# Tuning a minibinder against an Acinetobacter protein

The target was a DUF4844 domain-containing protein from Acinetobacter.

Target sequence: MKLSSILFAISLFLLSAYCQASDSKPQSATIQQLRQFQQQDHFLPDNFLYTGIKNPQLKQKLNQNIADTSQAFIKLYESHTPPSKKQLLKILADGINQIDPYSLDTDDREQVAVSYEKFLDIIGLESSDGILNTWVYGEVINKLIEQKKSVKP

Starting binder sequence: MKKKLTKEEKEMIKILKKAILFLFVQQRKVMKNPDISDIDKFYLKKFYRIMLISLNQIVNALKS

Modelled complex:
């Protein structure tokens, strides 16, 4: 009986025990969904409801921002502590706020928000508590208010 | 020195923010509902956009 056969048997036994010990990842389905979401094109046309993004560099940049946010969620879920709502909303806010809403038309801003709302479905939150609305619509309103402040008496 | 919100202004902002949150969630539900035609979804999307922009304008005006 060769020493290599004994080491191989021990390795198989340890791998089996390790797999059983790690079966308690309650968020493993969430991580899988985040990995699949990370790889999607979020700006495909949808009938006449959304026409898509024609500029491929812009589309790639926005998909990368969403993928980076998905990766931040994955890292949080891979920690030893279940995520809190506050931690989840911080990642959501940090992710979408890296995208300049003034660089996008309203249809594209709304499509970014649709993609970030899908994170809510994956992480099990009902609402972004106003984060996504403020990004989509709050920035436009702030710009209009600034224009009003410059009106001379 | 700086504008401070009155009690009435703070309460109105709370009401408006609740309406904004409700409409934002309802828009998502409408767009996901397969029983609503694509034509109806097109006009409902425009309706929700107008309502959400208007409510955000009022909130920002109350804060300024």
């Amino acid at each position: 009986m060769k020493l290599s056969s004994i080491l191989f048997a021990i390795s198989l036994f340890l791998l089996s025990a390790y797999c059983q010990a790690s079966d308690s990842k309650p968020q493993s389905a969430t991580i899988q969904q985040l990995r699949q979401f990370q790889q999607q094109d979020h700006f495909l046309p949808d009938n006449f409801l959304y026409t898509g993004i024609k500029n491929p560099q812009l589309k790639q940049k926005l998909n990368q921002n969403i993928a980076d946010t998905s990766q931040a969620f994955i890292k949080l879920y891979e920690s030893h502590t279940p995520p809190s709502k506050k931690q989840l909303l911080k990642i959501l806010a940090d992710g979408i706020n890296q995208i300049d809403p003034y660089s996008l038309d309203t249809d594209d801003r709304e499509q970014v928000a649709v993609s970030y709302e899908k994170f809510l479905d994956i992480i099990g939150l009902e609402s972004s508590d106003g984060i996504l609305n403020t990004w989509v619509y709050g920035e436009v309103i702030n710009k209009l208010i600034e224009q009003k402040k410059s009106v001379k008496p | 020195m700086k504008k401070k919100l009155t009690k009435e202004e703070k309460e109105m902002i709370k009401i408006l923010k609740k309406a904004i949150l409700f409409l934002f969630v309802q828009q998502r539900k409408v767009m996901k509902n397969p029983d609503i035609s694509d034509i109806d979804k097109f006009y409902l999307k425009k309706f929700y956009r107008i309502m959400l922009i208007s409510l955000n304008q009022i909130v920002n005006a109350l804060k300024s």

All structures and changes in binding described here were computed predictions, and none was checked by experiment.

## Where the two helices met the target

Step 1, L21T+F24H, was predicted to impair binding severely. Binder Leu21 had rested against target Asp129, and binder Phe24 against target Glu117, Leu132, Asn133 and Tyr137. The variant could not be placed reliably. Losing hydrophobic bulk from helix 1 was a plausible cause, though neither mutation could be blamed individually. The starting sequence remained the working design.

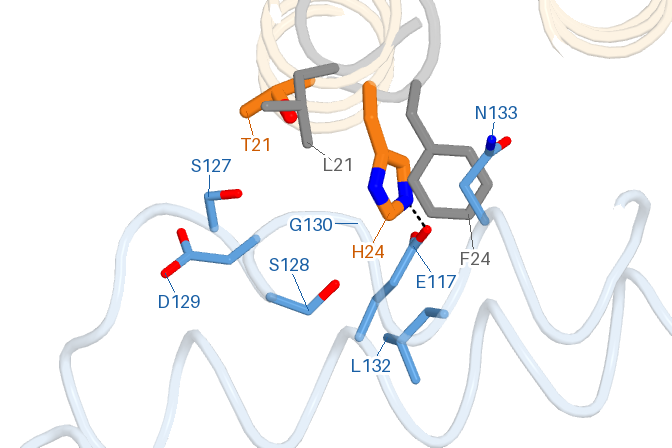
F24H and L21T near target Glu117, Asp129, Leu132 and Asn133, with old side chains in gray, new ones in orange and target residues in blue. Dashes in these pictures mark polar contacts in a single prediction; the discussion ignores those that don't recur across predictions.

In step 2, N56R had a strongly negative predicted effect and was discarded. On the binder's helix 2, Asn56 had hydrogen-bonded to target Asn133 and lain against Tyr137. The variant's position was uncertain, but a long, charged arginine may have been unable to replace a short amide there.

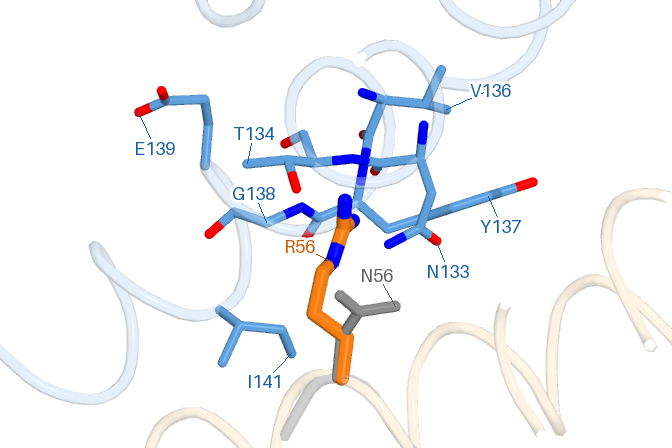
N56R, with the variant overlaid on the earlier design's pose, near target Asn133, Tyr137 and Ile141.

Step 3 introduced D38H, which was predicted to destabilize the complex and was dropped. Binder Asp38, on helix 2, had formed a hydrogen bond with target Asn47 and touched Phe48. Without a dependable model of the bound variant, the contacts could not explain the loss.

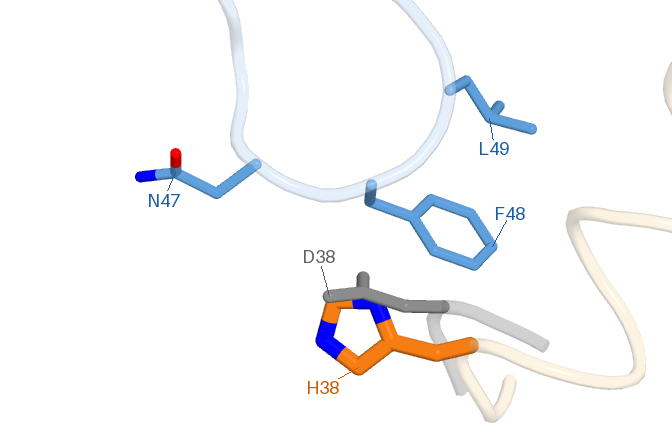
D38H beside target Asn47, Phe48 and Leu49.

## The target's Ser127 loop and neighboring helices

Step 4, L21E+Q57L, was predicted to improve binding greatly, and the variant became the working design. Binder Glu21 kept leucine's contact with target Asp129 and added hydrogen bonds to Ser127 and the Gly130 backbone. On helix 2, binder Gln57 had lacked a consistent partner, whereas Leu57 lay against target Ile141. Elsewhere, binder Val25 met target Ser127, and binder Lys29 formed a salt bridge with target Glu126.

A carboxylate can accept hydrogen bonds from a polar loop, and leucine suits a hydrophobic neighbor. Either could have helped, and this step did not separate them.

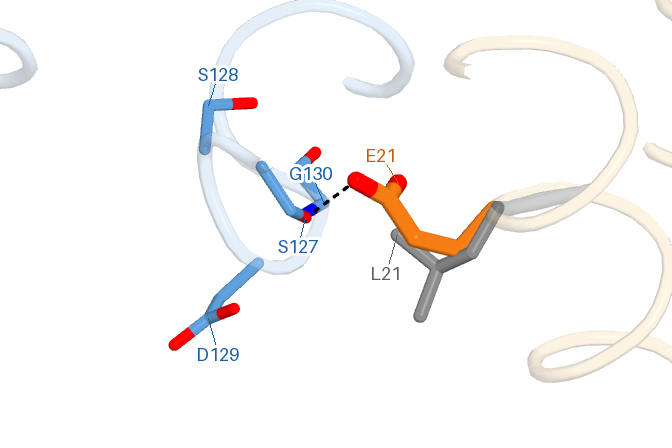
L21E beside target Ser127, Ser128, Asp129 and Gly130.

The predicted effect of R28N in step 5 was negative, so arginine stayed. From helix 1, binder Arg28 had touched target Glu117 and Leu120, formed a salt bridge with Asp121 and hydrogen-bonded to the Glu126 backbone. Asparagine reached only Glu117, with a hydrogen bond, and was probably too short to span the site. Target Asn133 also exchanged its hydrogen bond with binder Asn56 for one with binder Glu21.

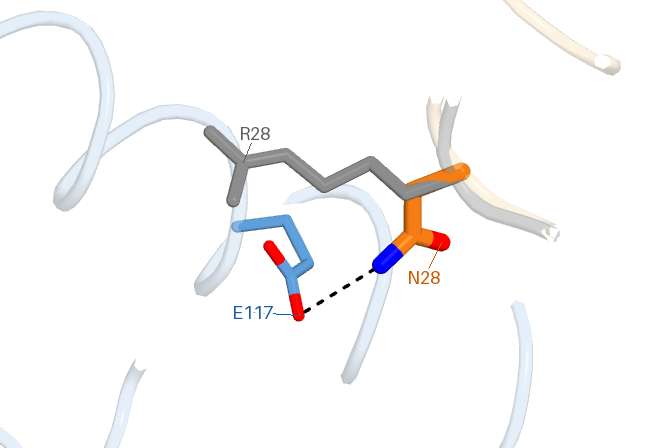
R28N near target Glu117, with the old binder overlaid on the new pose.

Step 6 combined K41N+L57M and was predicted to destabilize the complex greatly. Binder Lys41 had leaned on target Leu49, and binder Leu57 on target Ile141, toward opposite ends of helix 2. No trustworthy arrangement emerged for the variant, leaving the cause unclear. Neither mutation was kept.

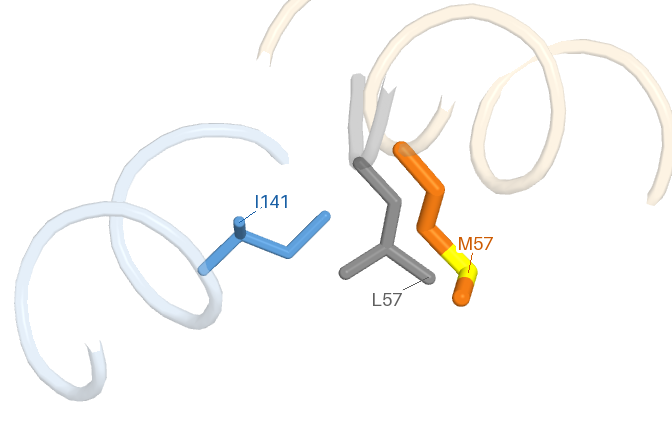
L57M beside target Ile141.

Step 7, L57R, left predicted binding essentially unchanged. Like leucine, binder Arg57 rested on target Ile141, perhaps through the hydrocarbon stretch of its side chain. Binder Arg49 and Asn56 gained packing against target Glu110 and Tyr137, respectively, without a net benefit. The working design retained Leu57.

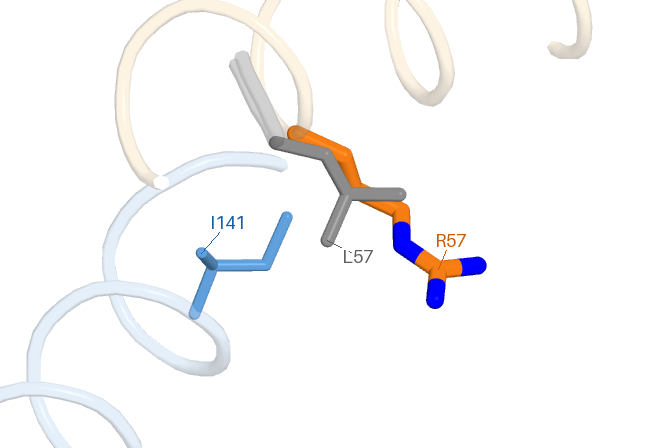
L57R beside target Ile141.

## Around target Glu117 and Tyr137

F24L, in step 8, was predicted to impair binding sharply and was rejected. Binder Phe24 had spanned target Glu117, Leu132, Asn133 and Tyr137, but leucine reached only Asn133. The contact of binder Val25 with target Ser127 and the salt bridge from binder Lys29 to target Glu126 also disappeared. Hydrophobicity alone was apparently insufficient: the broad aromatic ring may have both filled the site and seated helix 1.

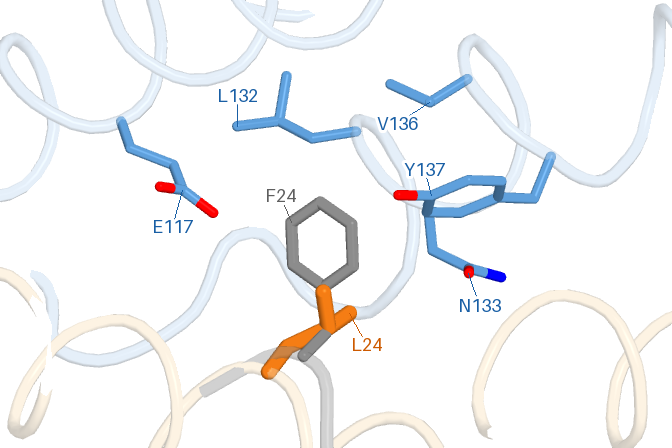
F24L among target Glu117, Leu132, Asn133, Val136 and Tyr137.

Step 9 reversed a charge with R28E, which was predicted to destabilize the complex. Binder Glu28 still touched target Glu117 but lost arginine's links to Leu120, Asp121 and Glu126. Repulsion from this acidic patch may have contributed, although neutral asparagine had also fared poorly, and both had lost contact with Asp121. The binder kept Arg28.

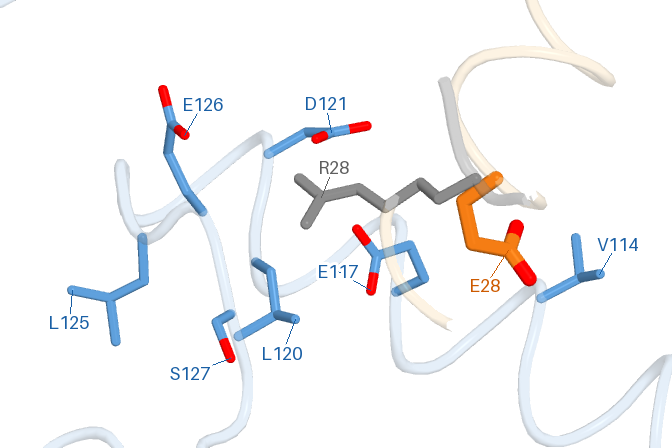
R28E near target Glu117, Leu120, Asp121 and Glu126.

For I53A in step 10, the predicted effect was negative. Binder Ile53, on helix 2, had packed against target Tyr137, while alanine only grazed Ile141. Binder Asn56 and Leu57 picked up contacts with target Tyr137 and Ile145, but binder Lys41 and Asn60 lost theirs with target Leu49 and Ile141. A methyl group was probably too small to cover the tyrosine, and isoleucine was retained.

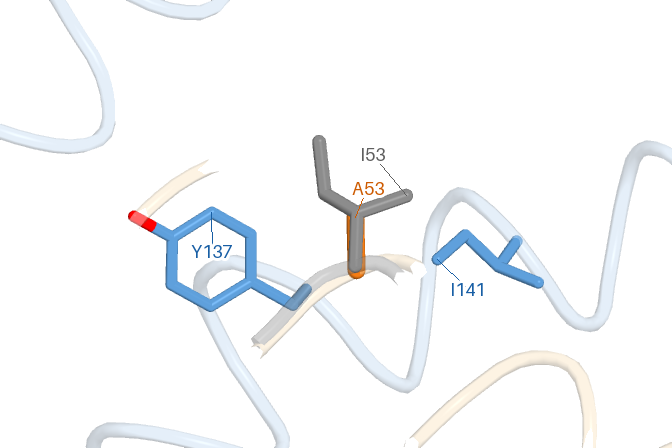
I53A beside target Tyr137 and Ile141.

Step 11, F24V+R28E, was predicted to impair binding severely and was set aside. The variant had no reliable placement, so its contacts were unknown. It lacked both the binder ring that had reached target Tyr137 and the arginine that had paired with target Asp121. The loss exceeded that of R28E alone, suggesting that the small valine added a penalty of its own.

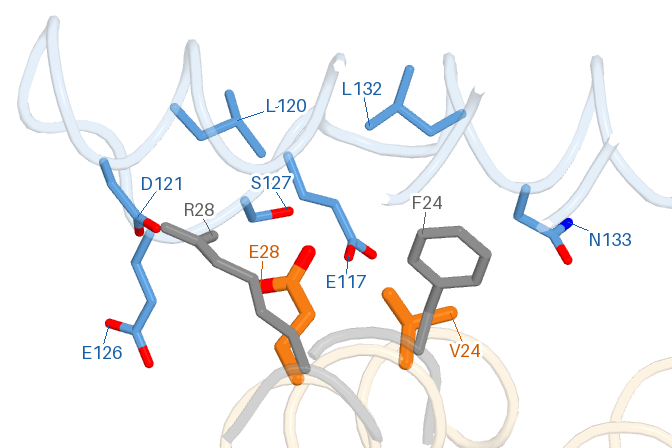
R28E and F24V, with the variant overlaid on the earlier design's pose, near target Glu117, Asp121, Leu132 and Asn133.

## The polar sites at target Ser127 and Asn133

Step 12 paired E21S+S64Q, with a large negative predicted effect. Binder Ser21 only brushed target Ser127, without glutamate's hydrogen bonds to Ser127 and Gly130. At the binder's C terminus, Gln64 remained as marginal to target Ile145 and Lys149 as serine had been. Binder Asp38 and Asn60 also lost contact with target Phe48 and Ile141. The contacts pointed to position 21, though the pairing prevented a firm assignment. Both mutations were dropped.

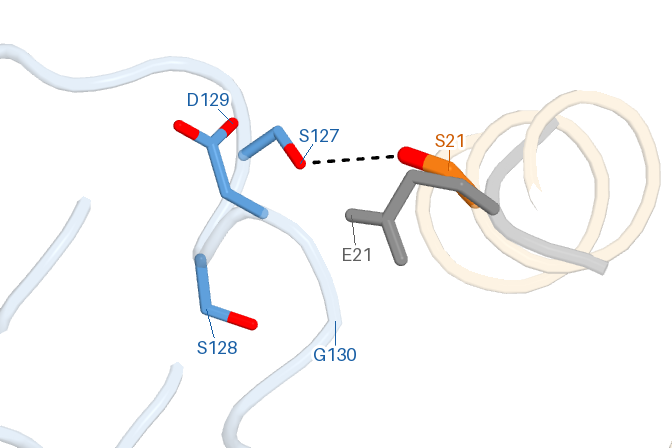
E21S beside target Ser127, Ser128, Asp129 and Gly130.

In step 13, N56L was predicted to destabilize the complex greatly and was not adopted. Binder Leu56 packed against target Tyr137 and Ile141 but could not make asparagine's hydrogen bond to Asn133, and binder Asp38 came away from target Phe48. Together with N56R, this suggested that the site favored a compact polar group, for which extra hydrophobic contact was a poor substitute.

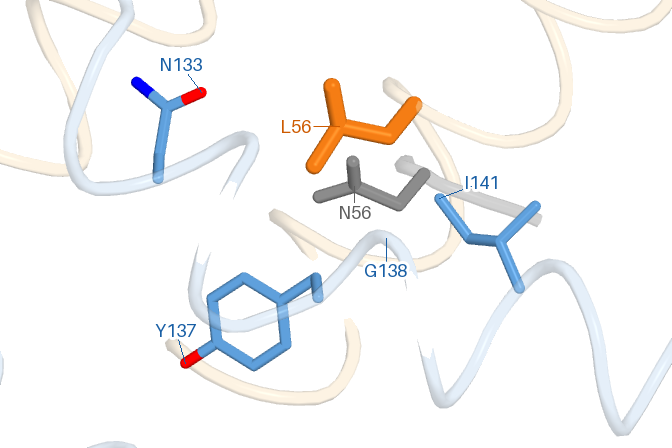
N56L among target Asn133, Tyr137, Gly138 and Ile141.

## The target's Asp121 patch and outer loops

Step 14, I20P+R28H, made little difference to predicted binding, and the working design stood. Binder Ile20 had rested on target Asn133, which proline scarcely reached. Binder His28 replaced arginine's contacts with packing and hydrogen bonds to target Glu117 and Asp121, while binder Asn60 lost target Ile141. Proline usually strains a helix, so the mutations could have offset each other, or both could have been tolerated.

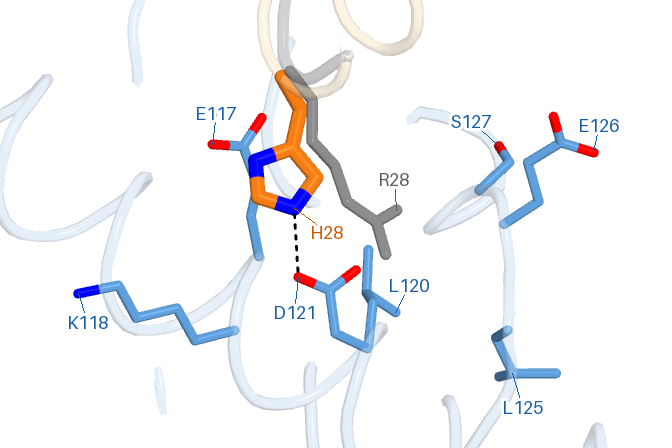
R28H near target Glu117, Lys118, Asp121 and Glu126.

The predicted effect of D38M+S64Y in step 15 was roughly neutral. Binder Met38 spread across target Asn47, Phe48 and Leu49, where aspartate had touched only Phe48. Binder Tyr64 stayed peripheral, skimming target Asn142, Glu146 and Lys149. The broader contact brought no evident advantage, and neither mutation was carried forward.

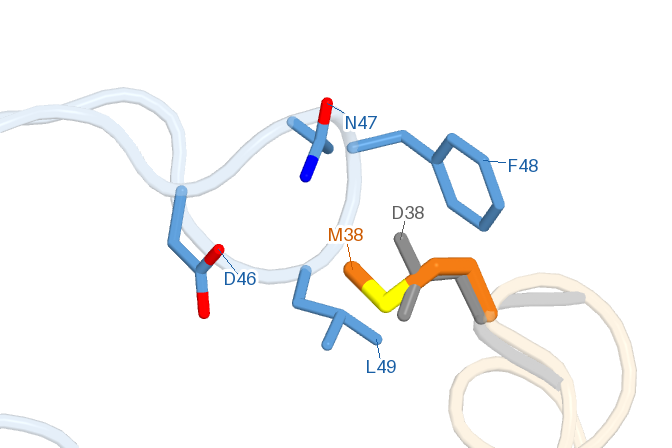
D38M beside target Asp46, Asn47, Phe48 and Leu49.

With E21D in step 16, the predicted stability of the complex stayed about the same. Binder Asp21 preserved the hydrogen bond to target Ser127 while giving up the contacts with Asp129 and Gly130. A carboxylate able to reach Ser127 therefore seemed sufficient. Glu21 remained in the working design.

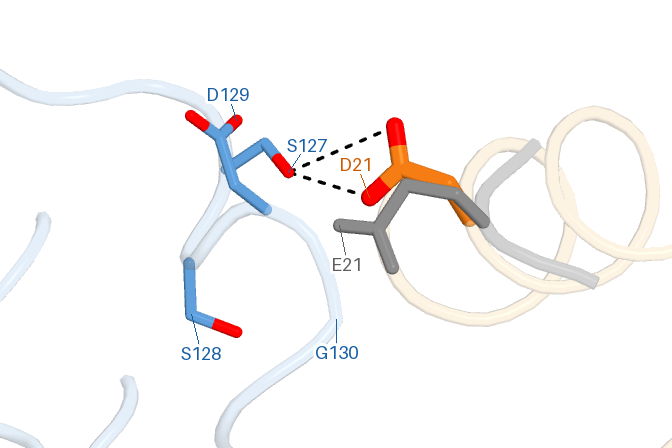
E21D beside target Ser127, Ser128, Asp129 and Gly130.

Step 17, R28W, was predicted to improve binding and entered the working design. Binder Trp28 gave up arginine's salt bridge and its contacts with target Leu120 and Glu126. Instead it lay across target Val114, Glu117, Lys118 and Asp121, and hydrogen-bonded to Asp121. Binder Asn56 and Leu57 gained packing against target Tyr137 and Ile145, while binder Asn60 lost it against target Ile141 and Ile145.

Charged side chains also have hydrocarbon stems. The indole probably suited this patch by covering those stems while still offering an NH group to the aspartate.

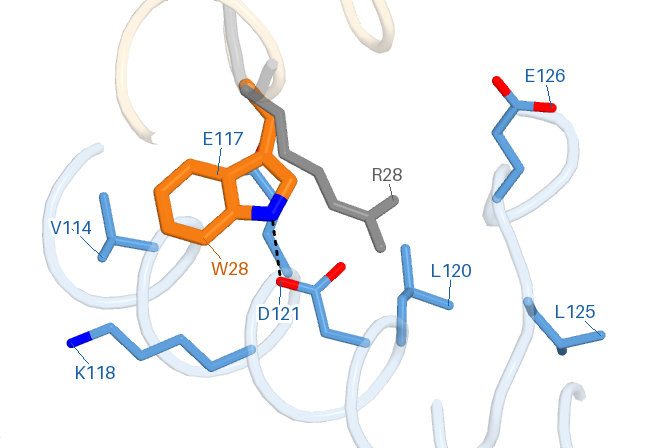
R28W near target Val114, Glu117, Lys118 and Asp121.

## The interface as a whole

The best design carried L21E+R28W+Q57L. It was predicted to bind far better than the starting binder, and its interface was modelled with confidence.

Final binder sequence: MKKKLTKEEKEMIKILKKAIEFLFVQQWKVMKNPDISDIDKFYLKKFYRIMLISLNLIVNALKS

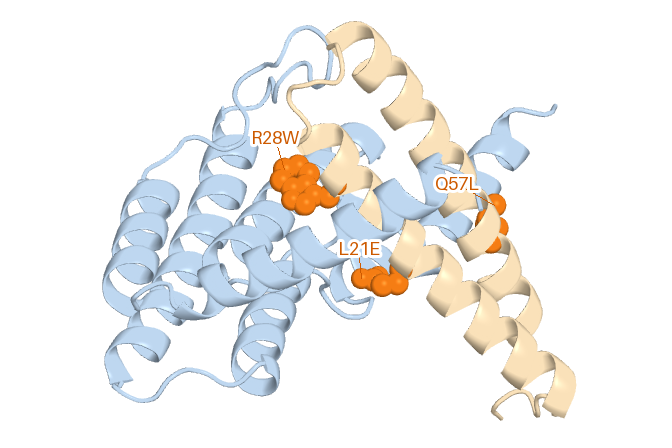
The whole final complex, with the target in pale blue, the binder in pale orange and side chains that differ from the start as orange spheres.

On the binder's helix 1, the predictions favored phenylalanine at position 24, between target Glu117 and Tyr137, and an acidic residue at 21, hydrogen-bonded to target Ser127. Position 28 did best with a side chain able to donate a hydrogen bond to target Asp121, especially the broad tryptophan.

On helix 2, they favored asparagine at 56 facing target Asn133 and hydrophobic bulk at 53 against target Tyr137. At 57, leucine and arginine served about equally against target Ile141. Binder Lys29, Lys32 and Arg49 formed salt bridges with the target's acidic residues, and binder Ile39 and Phe42 rested on target Phe48, but these positions were never varied.

The predictions argued against shrinking binder residues 24 or 53, placing asparagine or glutamate at 28, or exchanging the compact amide at 56 for a long charged or purely hydrophobic side chain.